The surface this binder covers is mostly helical, a patch of hydrophobic and aromatic side chains interspersed with acidic ones. It belongs to a DUF3848 domain-containing protein from Roseburia sp. 1XD42-69, and our binder is a nanobody.

The target sequence: MNYQEYRQSLNQRLTDKVQRELSSFREEMQAKMPQEIYDAAYQIAMKEEIADCFSNADYSPQAAKALMKSPNLLQDVYEEFQPFRLEMYGTGCE

The starting nanobody: QVQLVESGGGSVQPGGSLRLSCVVSGYTVSNAAMGWFRQVPGKGLEWVSGISSRFYFIYYADSVKGRFTISQDNAKNTVYLQMNSLKPEDTAMYYCAAAIKDEETGIRTAYWGKGTQVTVSS

In silico complex, binder last:
Amino acid sequence: MNYQEYRQSLNQRLTDKVQRELSSFREEMQAKMPQEIYDAAYQIAMKEEIADCFSNADYSPQAAKALMKSPNLLQDVYEEFQPFRLEMYGTGCE
Amino acid sequence: QVQLVESGGGSVQPGGSLRLSCVVSGYTVSNAAMGWFRQVPGKGLEWVSGISSRFYFIYYADSVKGRFTISQDNAKNTVYLQMNSLKPEDTAMYYCAAAIKDEETGIRTAYWGKGTQVTVSS
């Protein structure tokens, strides 16, 4: 396997990992009552957007391997940016 | 205490370029999630771009993809937004923000700059 094939393979594995994490989150949401889904609406939107970003990313093999060690990479990213979403809506940024 | 100071705003013609800077004091920028937001008077804030702690994830709004680039200079503790191919629609007040985790409590808090004006007009 040459470097480019190796790099592409690792990025595909990372995309697949994040897609599985998103699928698990979607299943969790489908088990909730409708009101609980309304309350989670922006988290749902953010996680869908985050997963899409990973699908278009091109990480080095070293970076991709490091990211695959996270038990839930999708959740890690959501948590980093979550204060921005809450501050925008919670502070009346309209 | 954490402080964010934006600079680099100004007036340019359509198609022009500007580079915004956000100097962070009181916290190491590579340990924060950093973002750029913009606001047109009478409208809400728009999340323009973000970069995670340790730079493993980068976000761009669809309206700026391919034209704007977020980056950091850790030696200067500064975050940048390179804005190319500017359009009149990019006219707004631009704010830098940091999301920082308090390691003792686990609570994440957002800190905001005061903004820098960007105006794109003929």

Numbering runs sequentially along each chain, without an antibody scheme. Every structure here is computed, and every effect comes from judging a predicted interface rather than from a measurement.

At the start, the binder's CDR2 loop lies against the target's I50, C53, F54, V77, E80 and F81, while CDR3 covers E79, E80, P83 and F84. Each round makes swaps in the running best and is compared with it.

## Round 1: position 59

We swap Y to W at position 59, in CDR2, and this is expected to help. The tyrosine only grazes the target's E49 and C53. With a shift in pose, tryptophan rests against both and also M46, I50, F81 and M88. Its larger ring probably suits this broad, mostly hydrophobic patch. We carry W59 forward.

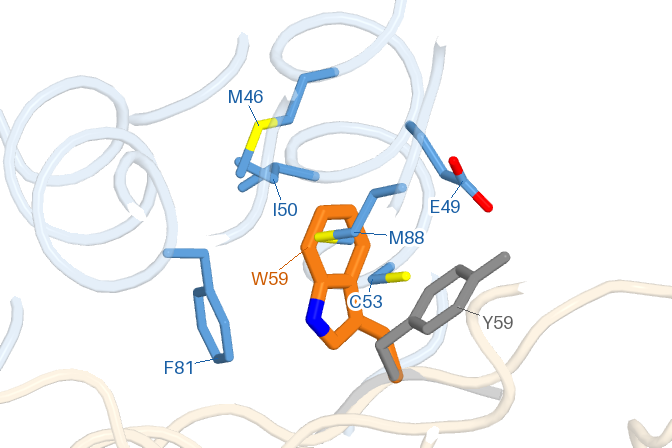
Y to W at binder position 59 by target M46, I50, F81 and M88, with the old side chain gray, the new one orange and target residues blue. In every panel, a dashed line is a polar contact in that particular model; some don't hold up in repeat predictions, and the text doesn't count them.

## Round 2: position 99

A to G at position 99, in CDR3, is expected to make little difference. Losing the methyl group loosens contact with the target's P83 and F84, while other contacts come and go, perhaps cancelling out. The running best keeps alanine.

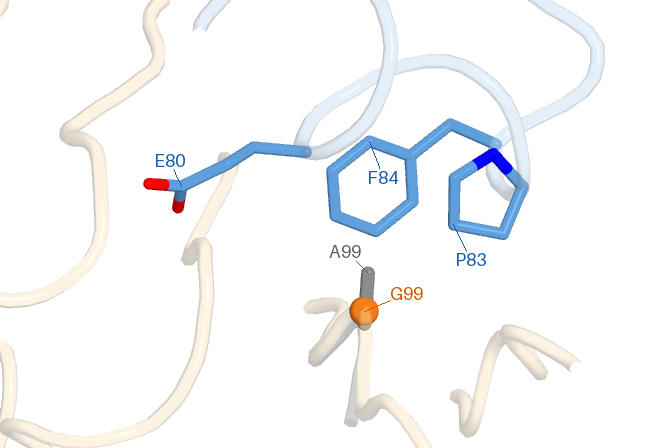
A to G at binder position 99, near target P83 and F84.

## Round 3: position 57

Next comes F to A at position 57, in CDR2, which is expected to hurt. Phenylalanine nestles among the target's I50, C53, F54 and V77. Alanine merely brushes F81 and the pose moves, suggesting that the ring helps seat the loop.

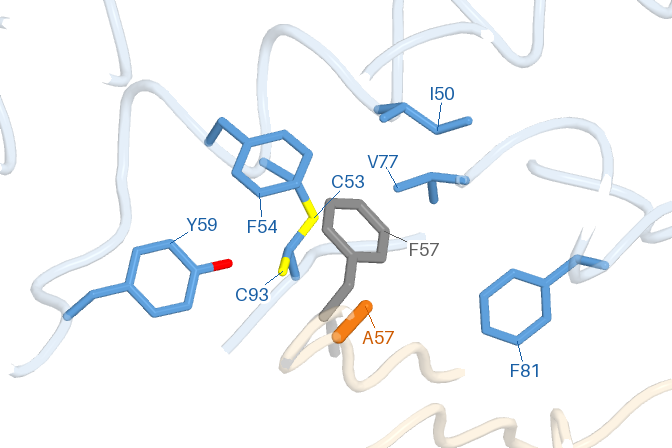
F to A at binder position 57, with target I50, C53, F54 and V77.

## Round 4: position 52

S to Y at position 52, also in CDR2, is expected to hurt badly. Serine sits against the target's F81. Tyrosine touches E80 as well, but the binder's neighbouring S53 loses its hydrogen bonds to E80. The ring may be too bulky here.

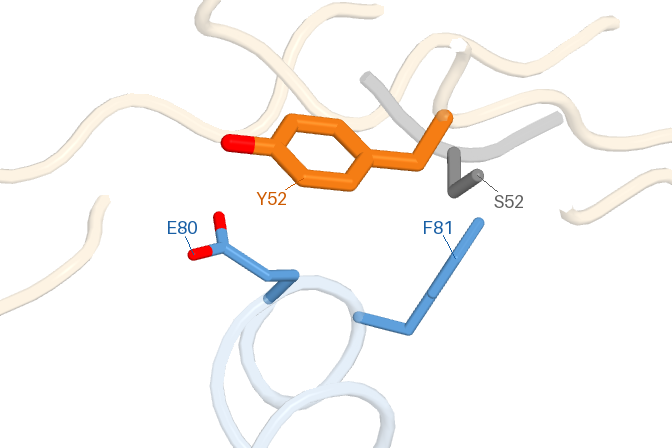
S to Y at binder position 52, beside target E80 and F81.

## Round 5: position 57

With F to R at position 57, we expect severe harm. No reliable pose emerges, so there are no new contacts to read. A charge plausibly fits poorly among the target's I50, F54 and V77.

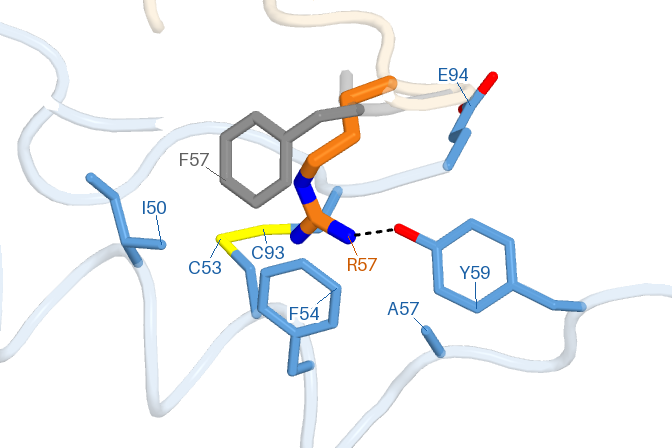
F to R at binder position 57, with target I50, C53 and F54.

## Round 6: position 50

Swapping G to A at position 50, in CDR2, is expected to hurt. Glycine hardly reaches the target's F81, whereas alanine presses on it. The pose shifts and the binder's W112 leaves the target's E87, so even a methyl group may crowd this spot.

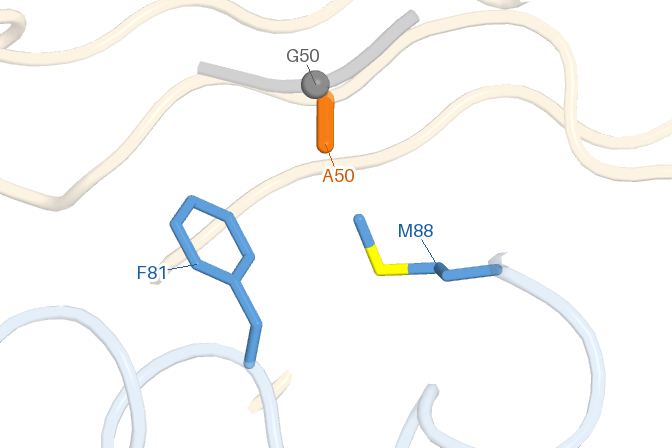
G to A at binder position 50, near target F81 and M88.

## Round 7: positions 50 and 56

Together, G to I at position 50 and Y to L at position 56 are expected to hurt greatly. In a shifted pose, isoleucine meets the target's F81, F84 and L86. Leucine touches the target's Y59 but gives up tyrosine's hydrogen bonds to Y59 and E80, and its contact with L67 and V77. We cannot divide the blame.

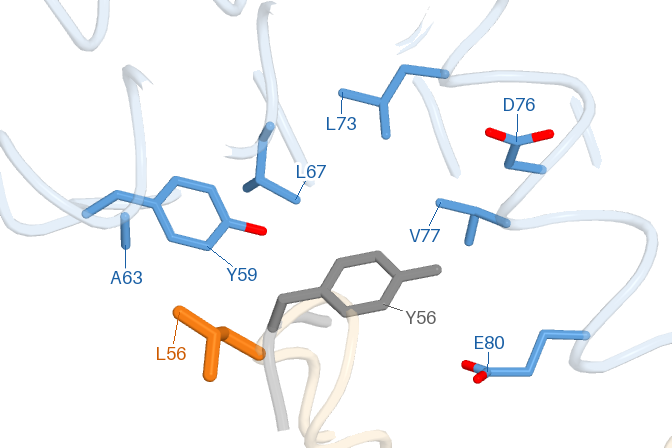
Y to L at binder position 56, with target Y59, L67, V77 and E80.

## Round 8: position 57

F to Y at position 57 adds just a hydroxyl, yet is expected to hurt a great deal. The ring trades the target's F54 for F81, and the binder's W59 loses I50 and F81. The hydroxyl may force a placement that disturbs the tryptophan.

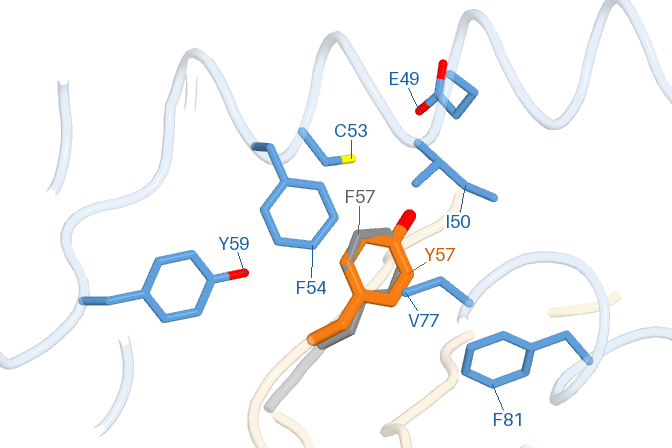
F to Y at binder position 57, among target I50, F54, V77 and F81.

## Round 9: positions 57 and 108

Pairing F to T at position 57 with R to Y at position 108, in CDR3, is expected to leave things about level. The pose shifts, and threonine retains only the target's F54. Tyrosine covers E79, E80 and P83 as arginine does, without the hydrogen bond to E79's backbone. The contacts do not explain why these losses are tolerated, and the running best stands.

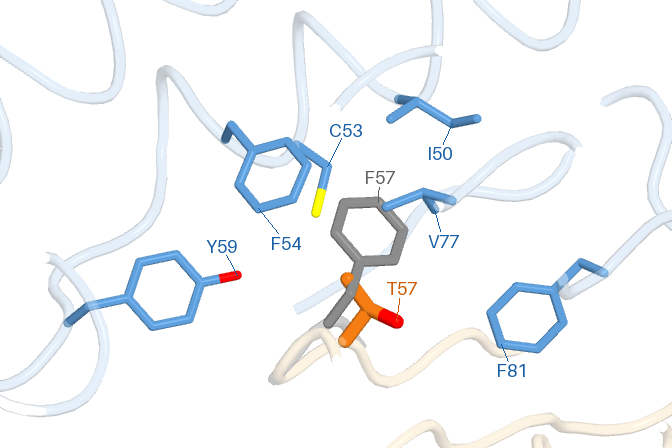
F to T at binder position 57, with target I50, C53, F54 and V77.

## Round 10: position 35

Heavy damage is expected from G to W at position 35, in CDR1. Glycine lies just within reach of the target's F84, and with tryptophan the complex cannot be placed with confidence. There is probably no room for the ring.

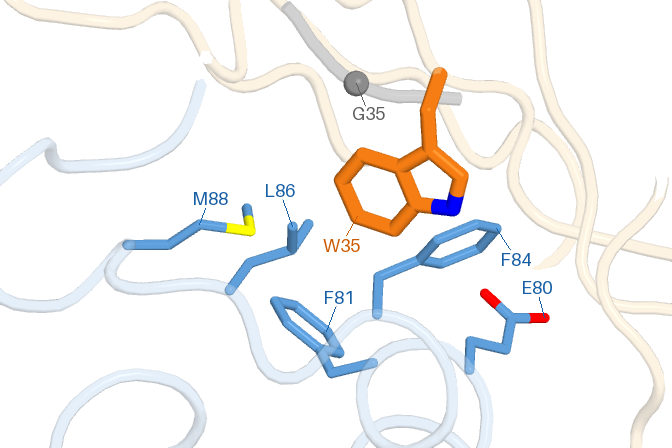
G to W at binder position 35, near target F81 and F84.

## Round 11: positions 52 and 53

S to E at position 52, with S to T at position 53, is expected to hurt. Glutamate keeps contact with the target's F81 but brings its negative charge close to E80. Threonine loses serine's hydrogen bonds to E80 and makes no lasting contact. Either swap could be responsible.

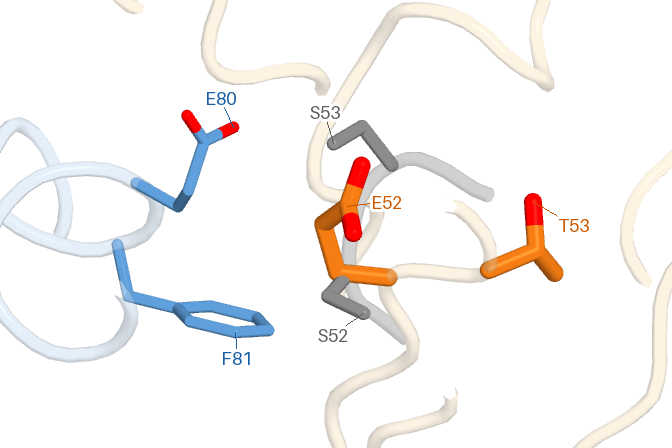
S to E at binder position 52 and S to T at 53, by target E80 and F81.

## Round 12: position 50

We try G to S at position 50, and expect it to hurt. Like alanine, serine leans on the target's F81 and the pose moves. Polar or not, a side chain here seems to get in the way.

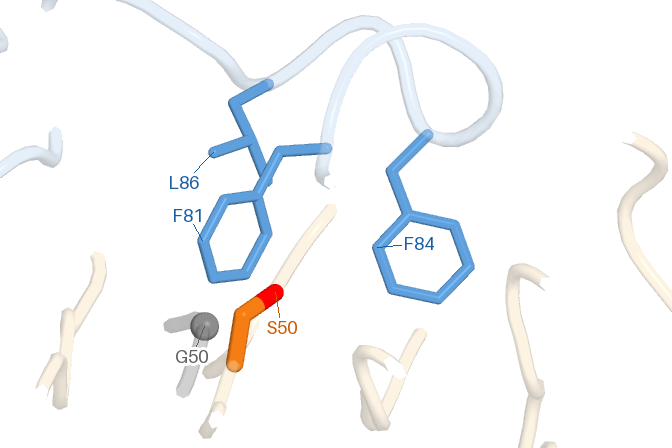
G to S at binder position 50, near target F81 and F84.

## Round 13: position 57

F to P at position 57 is expected to hurt sharply. In place of phenylalanine's hydrophobic contacts, proline only skims the target's C53. The pose changes and the binder's Y56 loses its backbone hydrogen bond to the target's Y59, perhaps because proline constrains the loop.

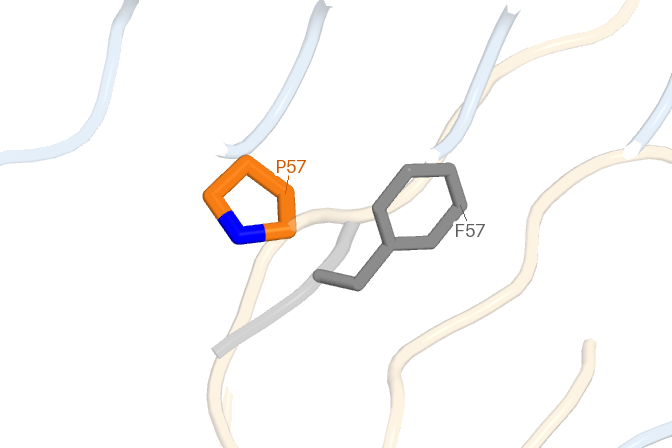
F to P at binder position 57, with the old binder laid onto the new pose and no target residue close enough to draw.

## Round 14: positions 58 and 109

I to T at position 58, in CDR2, and T to Q at position 109, in CDR3, are together expected to help. T58 gains a faint contact with the target's C53, and position 109 stays at the fringe of P83. Elsewhere, the binder's F55 gains the target's L67 and L73, and S52 replaces S53 in hydrogen bonding to E80. The benefit may be indirect, and neither swap can claim it alone. Both join the running best.

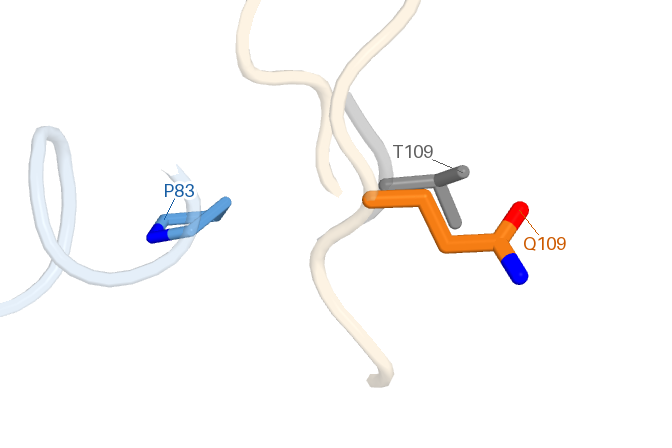
T to Q at binder position 109, beside target P83.

## Round 15: position 99

We return to A to G at position 99, and on this running best it is expected to help. Contact with the target's P83 and F84 again loosens, but now the binder's R108 gains a salt bridge to E80 and its W112 reaches F84. Glycine may let CDR3 settle differently, so a swap's value can depend on its background. We keep G99.

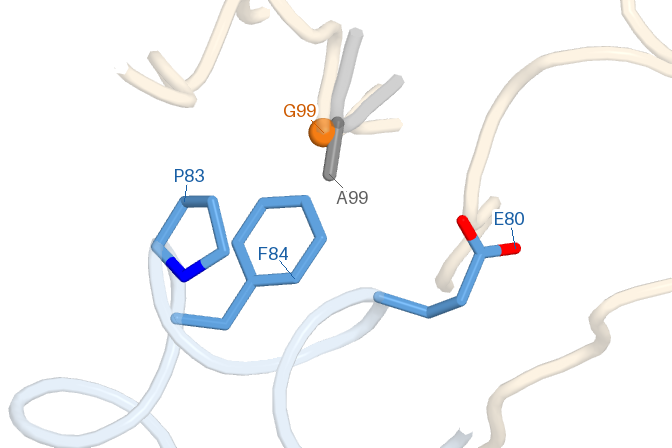
A to G at binder position 99, with target E80, P83 and F84.

## Round 16: position 98

A to F at position 98, in CDR3, is expected to hurt considerably. The ring gets no more hold on the target's F84 than alanine has. Meanwhile the binder's R108 loses its hydrogen bond to E79 and W59 loses C53, suggesting that the bulk unsettles the interface.

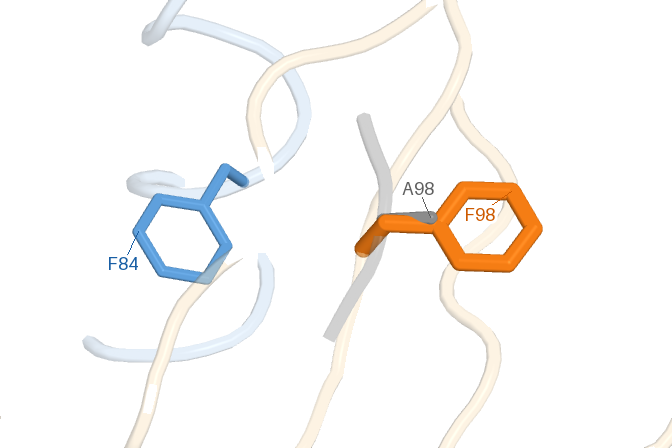
A to F at binder position 98, near target F84.

## Round 17: position 108

On its own, R to Y at position 108 is expected to hurt. Tyrosine still lies across the target's E79, E80 and P83, but lacks the hydrogen bond to E79's backbone and the salt bridge to E80. That bridge is absent from the running best of round 9, which may partly explain the milder result there.

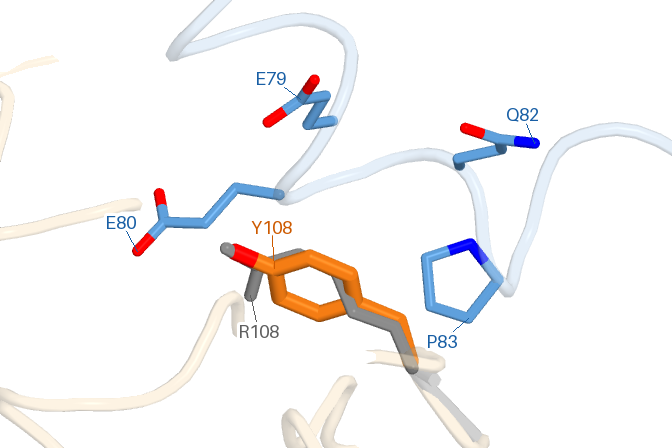
R to Y at binder position 108, against target E79, E80 and P83.

## Round 18: position 54

For R to H at position 54, in CDR2, the expected harm is large. Arginine forms a salt bridge with the target's E80. Histidine, shorter and mostly neutral, holds no stable contact, and the pose shifts. Both reach and charge probably matter.

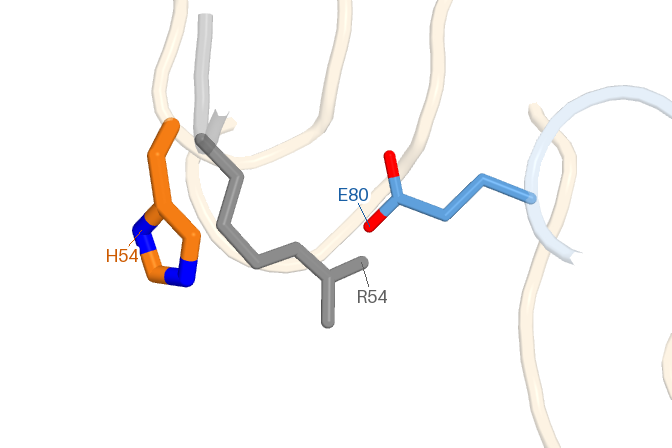
R to H at binder position 54, beside target E80.

## Round 19: position 32

A to N at position 32, in CDR1, is expected to hurt. Both residues only graze the target's E80. The binder's A33 gains a backbone hydrogen bond to E80, but R108 loses its salt bridge and W112 leaves F84, losses that apparently outweigh the gain.

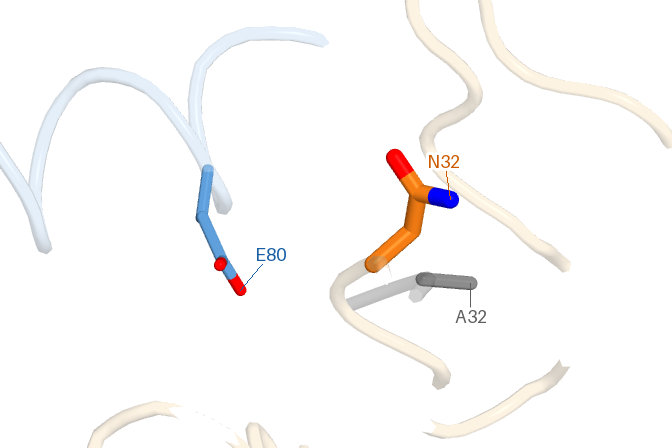
A to N at binder position 32, near target E80.

## What this target wants

The best design overall comes from round 15 and carries T58, W59, G99 and Q109. Its modelled interface is confident, and it is predicted to be far better than the start.

Its sequence: QVQLVESGGGSVQPGGSLRLSCVVSGYTVSNAAMGWFRQVPGKGLEWVSGISSRFYFTWYADSVKGRFTISQDNAKNTVYLQMNSLKPEDTAMYYCAAGIKDEETGIRQAYWGKGTQVTVSS

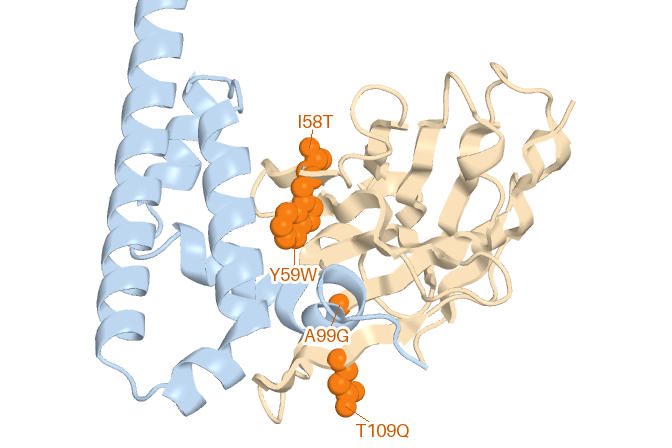
The final complex, with the target pale blue, the binder pale orange and side chains that differ from the start as orange spheres.

The predictions favor an aromatic CDR2. The binder's W59 spans the target's M46, I50, F81 and M88, F57 sits among I50, F54 and V77, and F55 and Y56 cover L67. Every lone replacement tried at 57 is expected to hurt, although threonine is tolerated alongside Y108. On the framework, F37 and W112 cover the target's F84 and E87.

Around the target's E80, the predictions favor long, positive arginines at binder positions 54 and 108, and a small hydrogen-bonding serine at 52. They favor glycine at 35 and 50, alanine at 32 and 98, and glycine at 99 once T58 and Q109 are present. They argue against bulk at those small positions, against a charge, a proline or an added ring hydroxyl at 57, and probably against an acidic side chain beside E80.